Biochemist: The target is a lipocalin-like domain-containing protein: MAKTKSKPPSPFAGRWRITSMSAWDQDFVDEEEEGYFEFDGEGSGEFHFGYVHGSMDCRPGTREGKPALECTWDGNDEMDPAQGRGWAVASGDELHGMIVFHSGDESEFRATRKGR

The starting minibinder is: SREKVKKKYEQFKMSLEVAKQHFKKRVAKQIAKGISLEELAEAVKRILAHYQRTVAKKKRRFLRFLRENQ

The two are predicted to dock like this:
């Protein structure tokens, strides 16, 4: 097996179960399946909450003196195209951030790391 | 073109129908929970408000399309 590179693992990599959003109740967030954000640790991600599905393009940044992701996303809200931006900050097994629809709603979110 | 507008209008109508079906599904789920009438009324109020905002957003998007594609 080839030697691994010296790049440390992203603190964001993996799947994060959404535990709250400020704009929507949890029943809505989990309407189709458990709401989540998922990151590959290499700048790509995806999410699903309510009827909203998105693919994320994430760049490293800093917020609150901690590593952050600064993201744009593109997807659908029900059958309509939707897009916007967002950011996330990880602290151990907690994730928090904001997701913003272009010319639309915005919501804070909190999530917990799924399965270690 | 008129074909683009006609296609977009049909998509808009379908989008409204999907939102209506989602609204109905969410209300039916709340009824099926067997919660108190007070809890049900609060849940339906939130679901209705969300549905109304969703419809308003879809209407706004369609009108924006018409402006941008005169």
């Amino acid at each position: 097996m080839a030697k691994t590179k010296s790049k440390p693992p992203s603190p964001f990599a993996g799947r994060w179960r959404i535990t709250s959003m400020s704009a929507w109740d949890q029943d809505f967030v989990d309407e189709e399946e458990e709401g989540y954000f998922e990151f590959d640790g290499e700048g790509s991600g995806e999410f699903h909450f309510g009827y909203v599905h998105g693919s994320m393009d994430c760049r490293p940044g800093t917020r609150e003196g901690k590593p952050a992701l600064e993201c744009t996303w593109d997807g659908n809200d029900e059958m309509d195209p939707a897009q916007g931006r967002g950011w996330a900050v990880a602290s151990g097994d907690e994730l928090h951030g904001m997701i913003v629809f272009h010319s639309g709603d915005e919501s804070e979110f909190r999530a917990t790391r799924k399965g270690r | 073109s008129r074909e683009k507008v006609k296609k977009k209008y049909e998509q808009f109508k379908m989008s409204l129908e999907v939102a209506k079906q989602h609204f109905k599904k969410r209300v039916a789920k709340q009824i099926a929970k067997g919660i108190s009438l007070e809890e049900l009324a609060e849940a339906v109020k939130r679901i209705l408000a969300h549905y109304q905002r969703t419809v308003a957003k879809k209407k706004r998007r369609f009108l924006r399309f018409l402006r941008e594609n005169q």

Structural biologist: All structures here are modeled, so every effect on binding is a prediction rather than a measurement.

Biochemist: With the starting binder as the reference, what does A19→N/H50→R do?

Structural biologist: The mutant is expected to be a far weaker binder. In the reference, A19 on helix 1 grazes target E78, and H50 on helix 2 rests against target F28. The mutant cannot be placed reliably, so its contacts are unknown. A charged arginine may suit that phenyl ring poorly, but either mutation could be responsible.

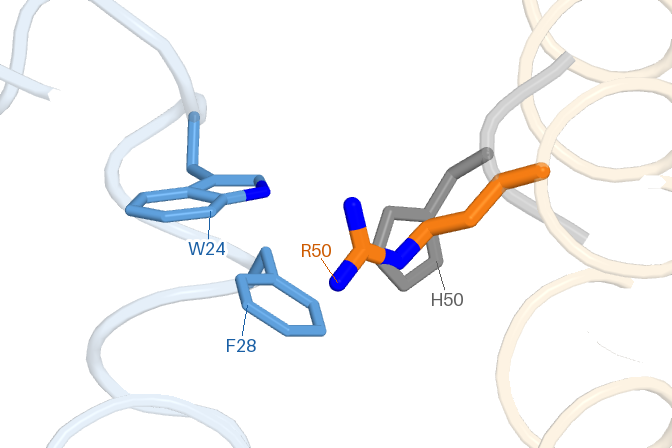
Binder H50→R near target W24 and F28, with the old side chain gray, the new one orange and target residues blue. Each close-up shows one of several predicted models, with close polar atoms joined by dashes; the text counts only contacts that most of the models share.

Biochemist: What about M14→F/H22→M?

Structural biologist: It is far inferior by the score, with no dependable binding geometry. On helix 1, M14 normally lies against target M79, while H22 contacts target Y51 and E78 and hydrogen-bonds to the latter. Methionine cannot supply that bond, though the bulkier F14 might also contribute.

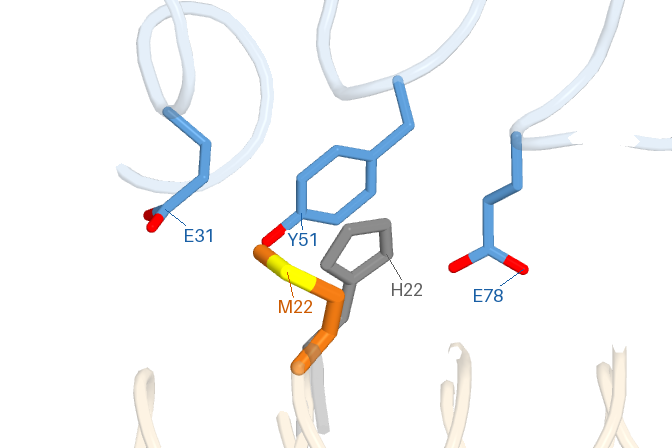
Binder H22→M, overlaid on the reference pose, with target E31, Y51 and E78.

Biochemist: And K58→L/R64→P, on helix 2?

Structural biologist: Much weaker binding is expected. K58 forms salt bridges with target E78 and D80, and R64 just brushes target S103. The mutant's placement is uncertain, but leucine cannot pair with acids, and proline may disrupt the helix.

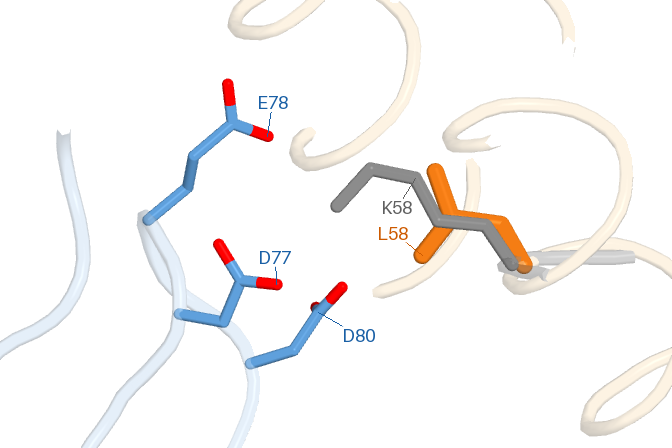
Binder K58→L, overlaid on the reference pose, with target D77, E78 and D80.

Biochemist: How does H22→Y fare alone?

Structural biologist: By the score it is far inferior, and no convincing complex emerges. Tyrosine is aromatic and can hydrogen-bond, but it is longer than histidine and probably cannot reproduce the fit against target Y51 and E78.

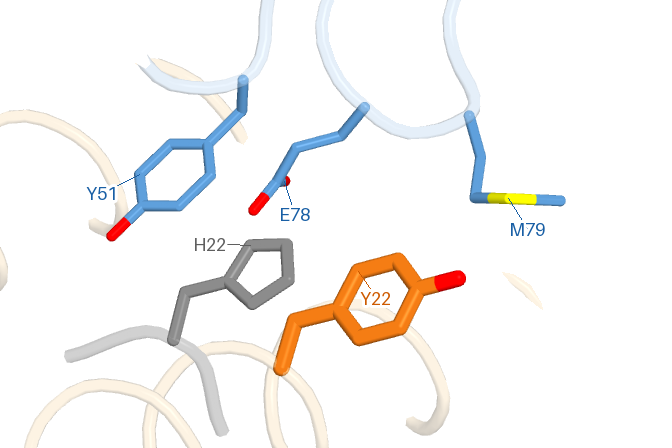
Binder H22→Y with target Y51, E78 and M79.

Biochemist: And H22→W?

Structural biologist: This mutant is expected to bind far more weakly, and its position on the target is unresolved. Tryptophan keeps a ring NH, so a donor alone seems insufficient. Histidine's compact shape probably matters for the bond to target E78.

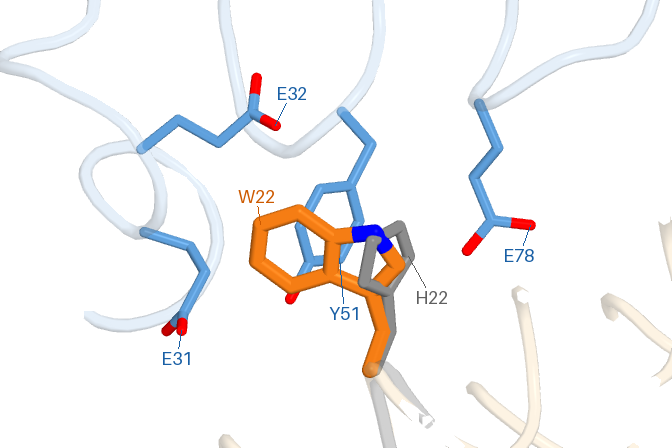
Binder H22→W, overlaid on the reference pose, with target E31, E32, Y51 and E78.

Biochemist: What happens with S15→H, on helix 1?

Structural biologist: It is inferior by the score. Like serine, histidine touches target M79 and hydrogen-bonds to target D80. Elsewhere, binder K57 loses its salt bridge to target D105, binder K58 trades its bridge to target E78 for a backbone hydrogen bond, and binder R61 settles against target D80. The larger side chain may shift helix 2's charge pairing.

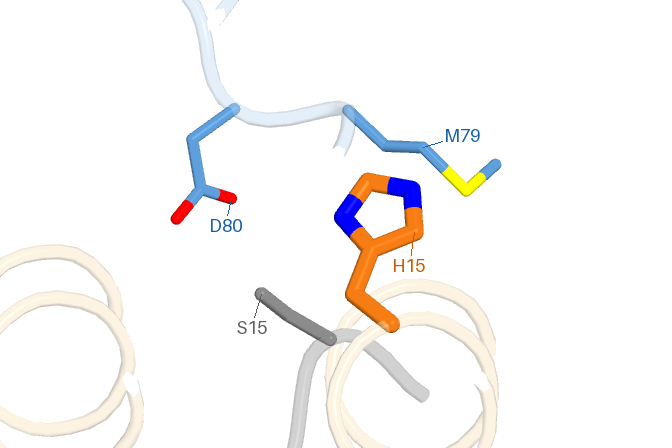
Binder S15→H with target M79 and D80.

Biochemist: What about H22→R/T54→Y?

Structural biologist: A far weaker binder is expected, without a trustworthy pose. The mutations replace the histidine lying against target Y51 and E78, and a helix 2 threonine that hardly reaches E78. Arginine's charge complements the acid, but either large newcomer could crowd this spot.

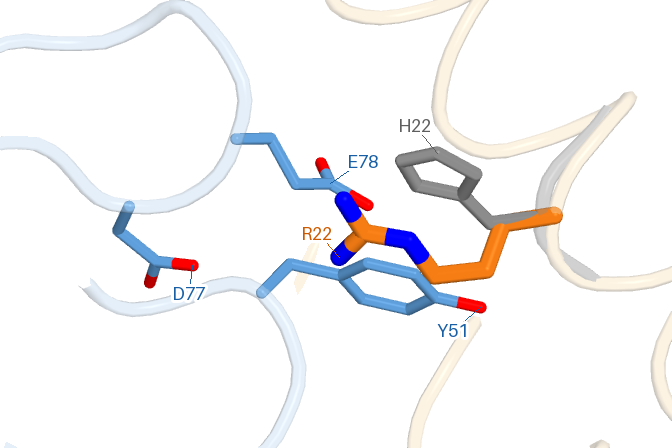
Binder H22→R, overlaid on the reference pose, with target Y51, D77 and E78.

Biochemist: And K29→R/Q30→M, on helix 1?

Structural biologist: That is expected to be a weaker binder. R29 keeps the salt bridge to target E31 but lacks lysine's packing and backbone hydrogen bond there. M30 loses glutamine's hydrogen bond to target D27, and binder R61 loses one to the backbone of target P81. New salt bridges from binder R46, K57 and R61 to target D27, D77 and D80, respectively, apparently do not compensate.

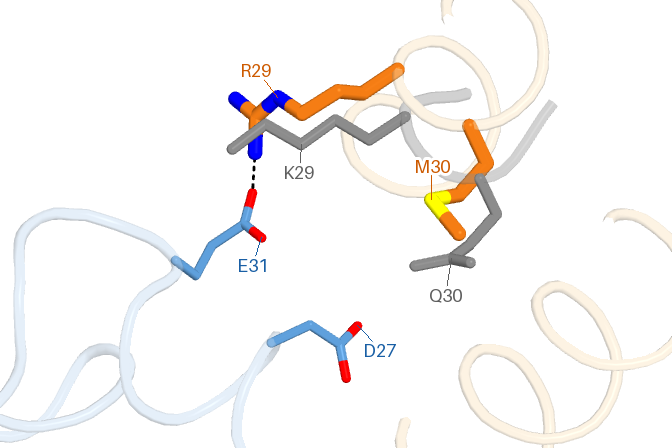
Binder K29→R/Q30→M with target D27 and E31.

Biochemist: What does M14→Q/T54→R do?

Structural biologist: It is superior by the score and becomes the reference. Q14 lies against target M79 as methionine does. Where T54 only skims target E78, R54 packs against it and forms salt bridges with both it and D77. Positive charge plausibly suits this acidic patch, although the two mutations' effects are not separated here.

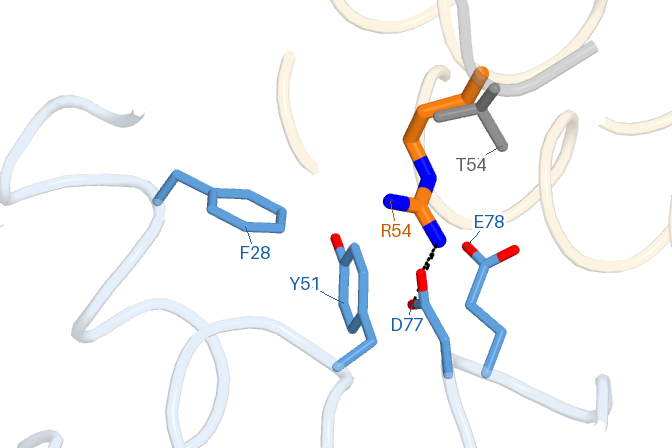
Binder T54→R with target F28, Y51, D77 and E78.

Biochemist: How about Y9→E/A19→S, on helix 1?

Structural biologist: This is expected to be a stronger binder, and both mutations carry forward. Position 9 has no persistent target contact either way. S19 turns alanine's glancing contact with target E78 into a hydrogen bond. That small added hydroxyl is a plausible explanation, though E9 may contribute.

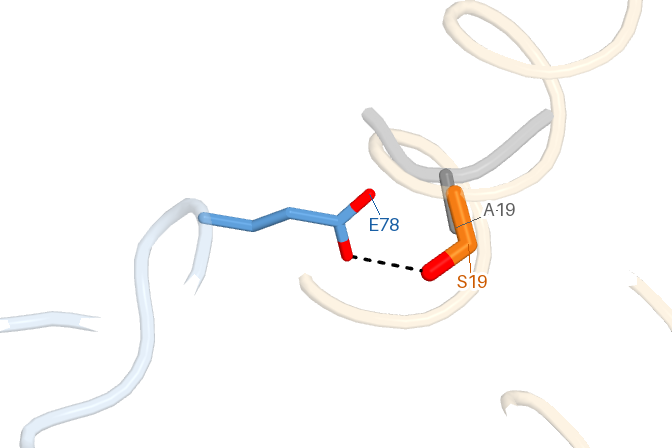
Binder A19→S with target E78.

Biochemist: And S15→F/R61→V?

Structural biologist: It is far inferior to the new reference by the score, and cannot be positioned with confidence. Both original residues engage target D80, S15 through a hydrogen bond and R61, on helix 2, through a salt bridge. Neither hydrophobic replacement can do the same.

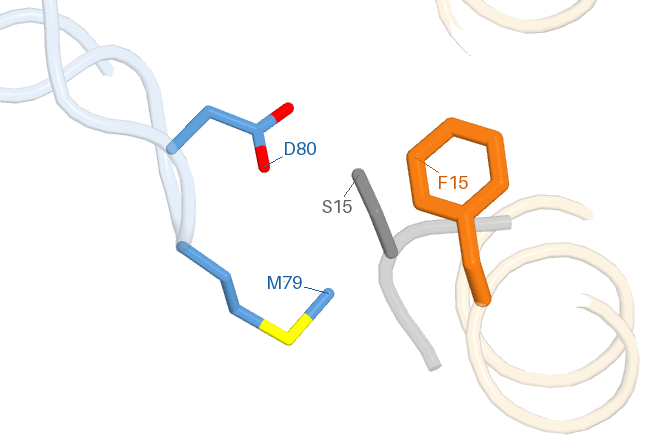
Binder S15→F with target M79 and D80.

Biochemist: What about V18→N/Q30→H?

Structural biologist: Binding is expected to be much weaker, with no reliable arrangement to inspect. V18, on helix 1, nestles against target E78 and M79, whereas Q30 now only grazes target D27. Losing valine's nonpolar packing is a likely cause, but it is not isolated.

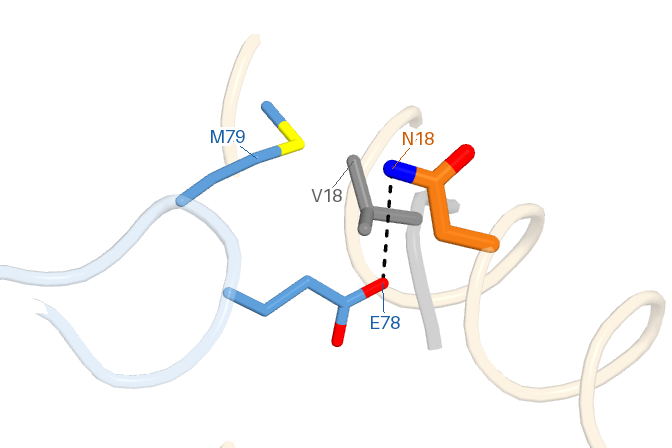
Binder V18→N with target E78 and M79.

Biochemist: What does H22→W do in this reference?

Structural biologist: Again it is far inferior by the score and lacks a credible pose. H22 still sits against target Y51 and bonds to target E78, and the mutations adopted so far do not appear to make room for a larger ring.

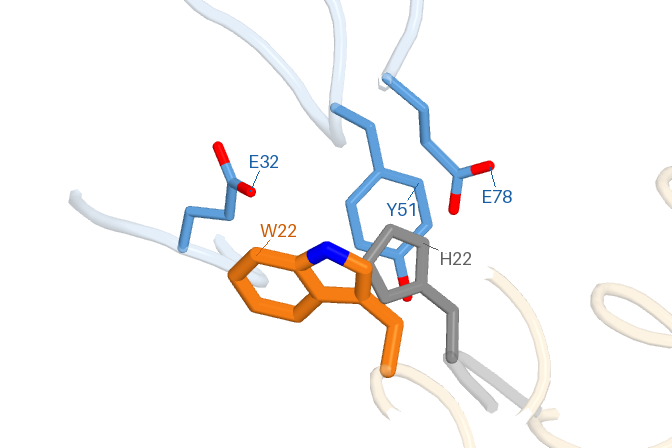
Binder H22→W with target E32, Y51 and E78.

Biochemist: And S15→D/K29→R?

Structural biologist: The mutant is expected to be a far weaker binder, and its contacts cannot be assigned. Aspartate puts a negative charge where serine bonds to target D80, suggesting repulsion. K29→R, also present in an earlier inferior mutant, may disturb the contacts with target E31.

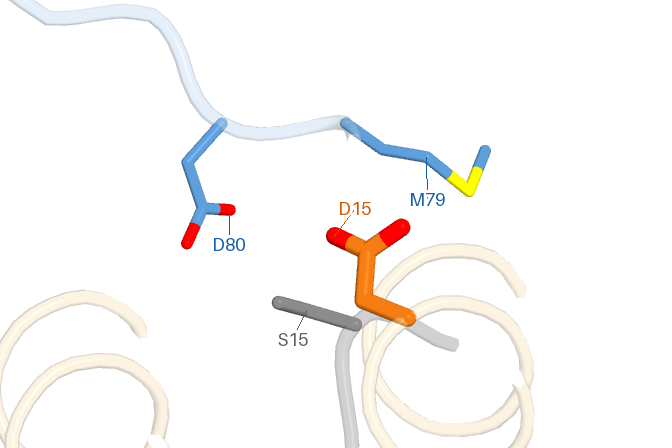
Binder S15→D with target M79 and D80.

Biochemist: How does H50→L fare?

Structural biologist: It is superior by the score and becomes the reference. Both H50 and L50 lie against target W24 and F28, so nonpolar leucine probably matches this aromatic patch better. The gain comes despite binder R46 losing a salt bridge to target D27 and binder R54 losing its packing against target E78.

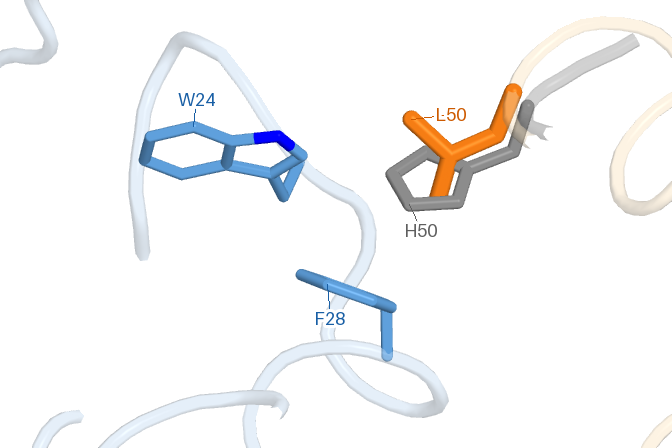
Binder H50→L with target W24 and F28.

Biochemist: What about Q14→I?

Structural biologist: It is expected to bind about equally well, so Q14 stays. Either side chain rests against target M79, suggesting that this contact tolerates both polar and nonpolar partners.

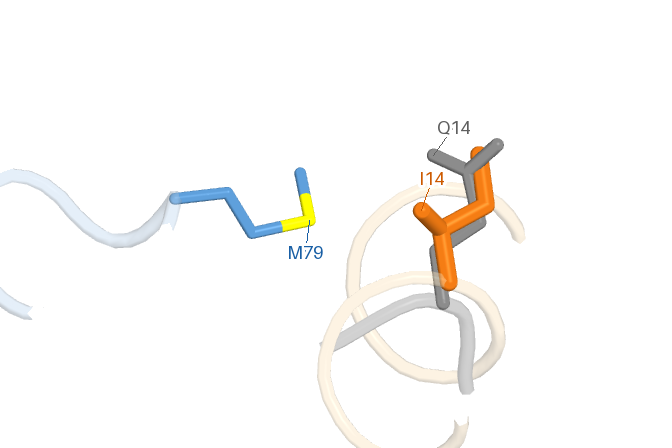
Binder Q14→I with target M79.

Biochemist: And E9→Y/L48→K?

Structural biologist: It is comparable by the score, and the reference stands. Neither position 9 nor position 48, on helix 2, keeps a contact with the target before or after. Restoring tyrosine without evident cost hints that S19 explains the earlier gain, though K48 could mask an effect.

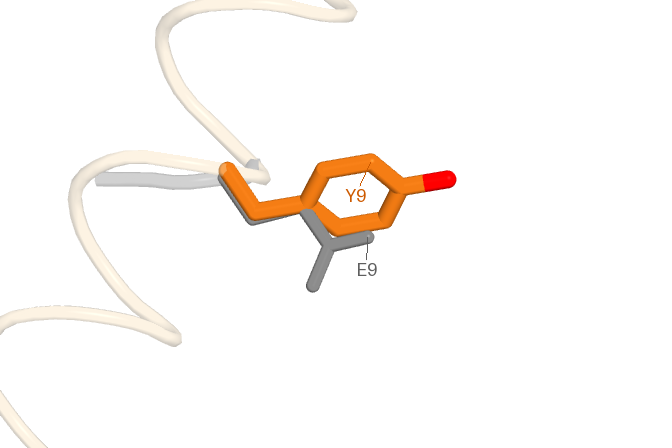
Binder E9→Y, with no target residue near enough to draw.

Biochemist: What does R54→T do?

Structural biologist: Predicted binding is about unchanged, and R54 is retained. Threonine gives up the salt bridges to target D77 and E78, merely brushing the latter. Binder R46 regains its bridge to target D27, while binder R26 loses its bridge to target D25 and binder K29 its packing against target E31. The contacts do not readily explain the tie, which cautions against crediting R54 alone for the M14→Q/T54→R gain.

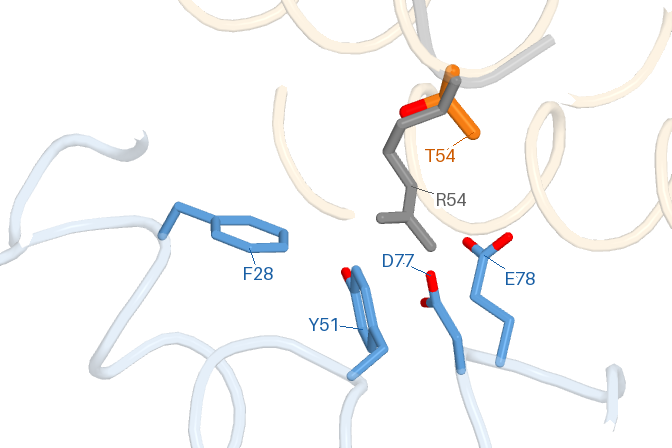
Binder R54→T with target F28, Y51, D77 and E78.

Biochemist: Which design is best overall?

Structural biologist: The one carrying Y9→E/M14→Q/A19→S/H50→L/T54→R. It has a confidently modeled interface and is expected to be a far stronger binder than the starting design.

Its sequence is: SREKVKKKEEQFKQSLEVSKQHFKKRVAKQIAKGISLEELAEAVKRILALYQRRVAKKKRRFLRFLRENQ

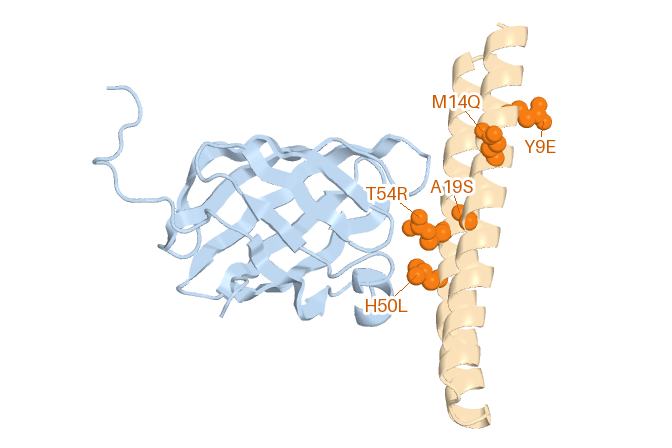
The whole final complex, with the target pale blue, the binder pale orange and side chains that differ from the start as orange spheres.

Biochemist: So what does this target want from a binder?

Structural biologist: The predictions favor compact, closely fitting side chains on helix 1, facing target E78, M79 and D80. That means serine at binder 15 and probably 19 for hydrogen bonds, valine at 18 for packing, and especially histidine at 22, which meets both target Y51 and E78. On helix 2, they favor nonpolar leucine at 50 against target W24 and F28.

Around that center, positive binder residues meet the target's acids: R26 pairs with D25 and E31, K29 with E31, R46 with D25, K57 with D105, K58 with E78 and D80, and R61 with D80. More salt bridges are not automatically better, since threonine does about as well as arginine at binder 54. Binder positions 9, 14 and 48 also tolerate some change.

The predictions disfavor larger rings at binder 22 and histidine at 15. Less certainly, because the evidence comes from paired mutations, they argue against phenylalanine or an acid at 15, a polar residue at 18, arginine at 29 or 50, proline in helix 2, and hydrophobic replacements for K58 or R61.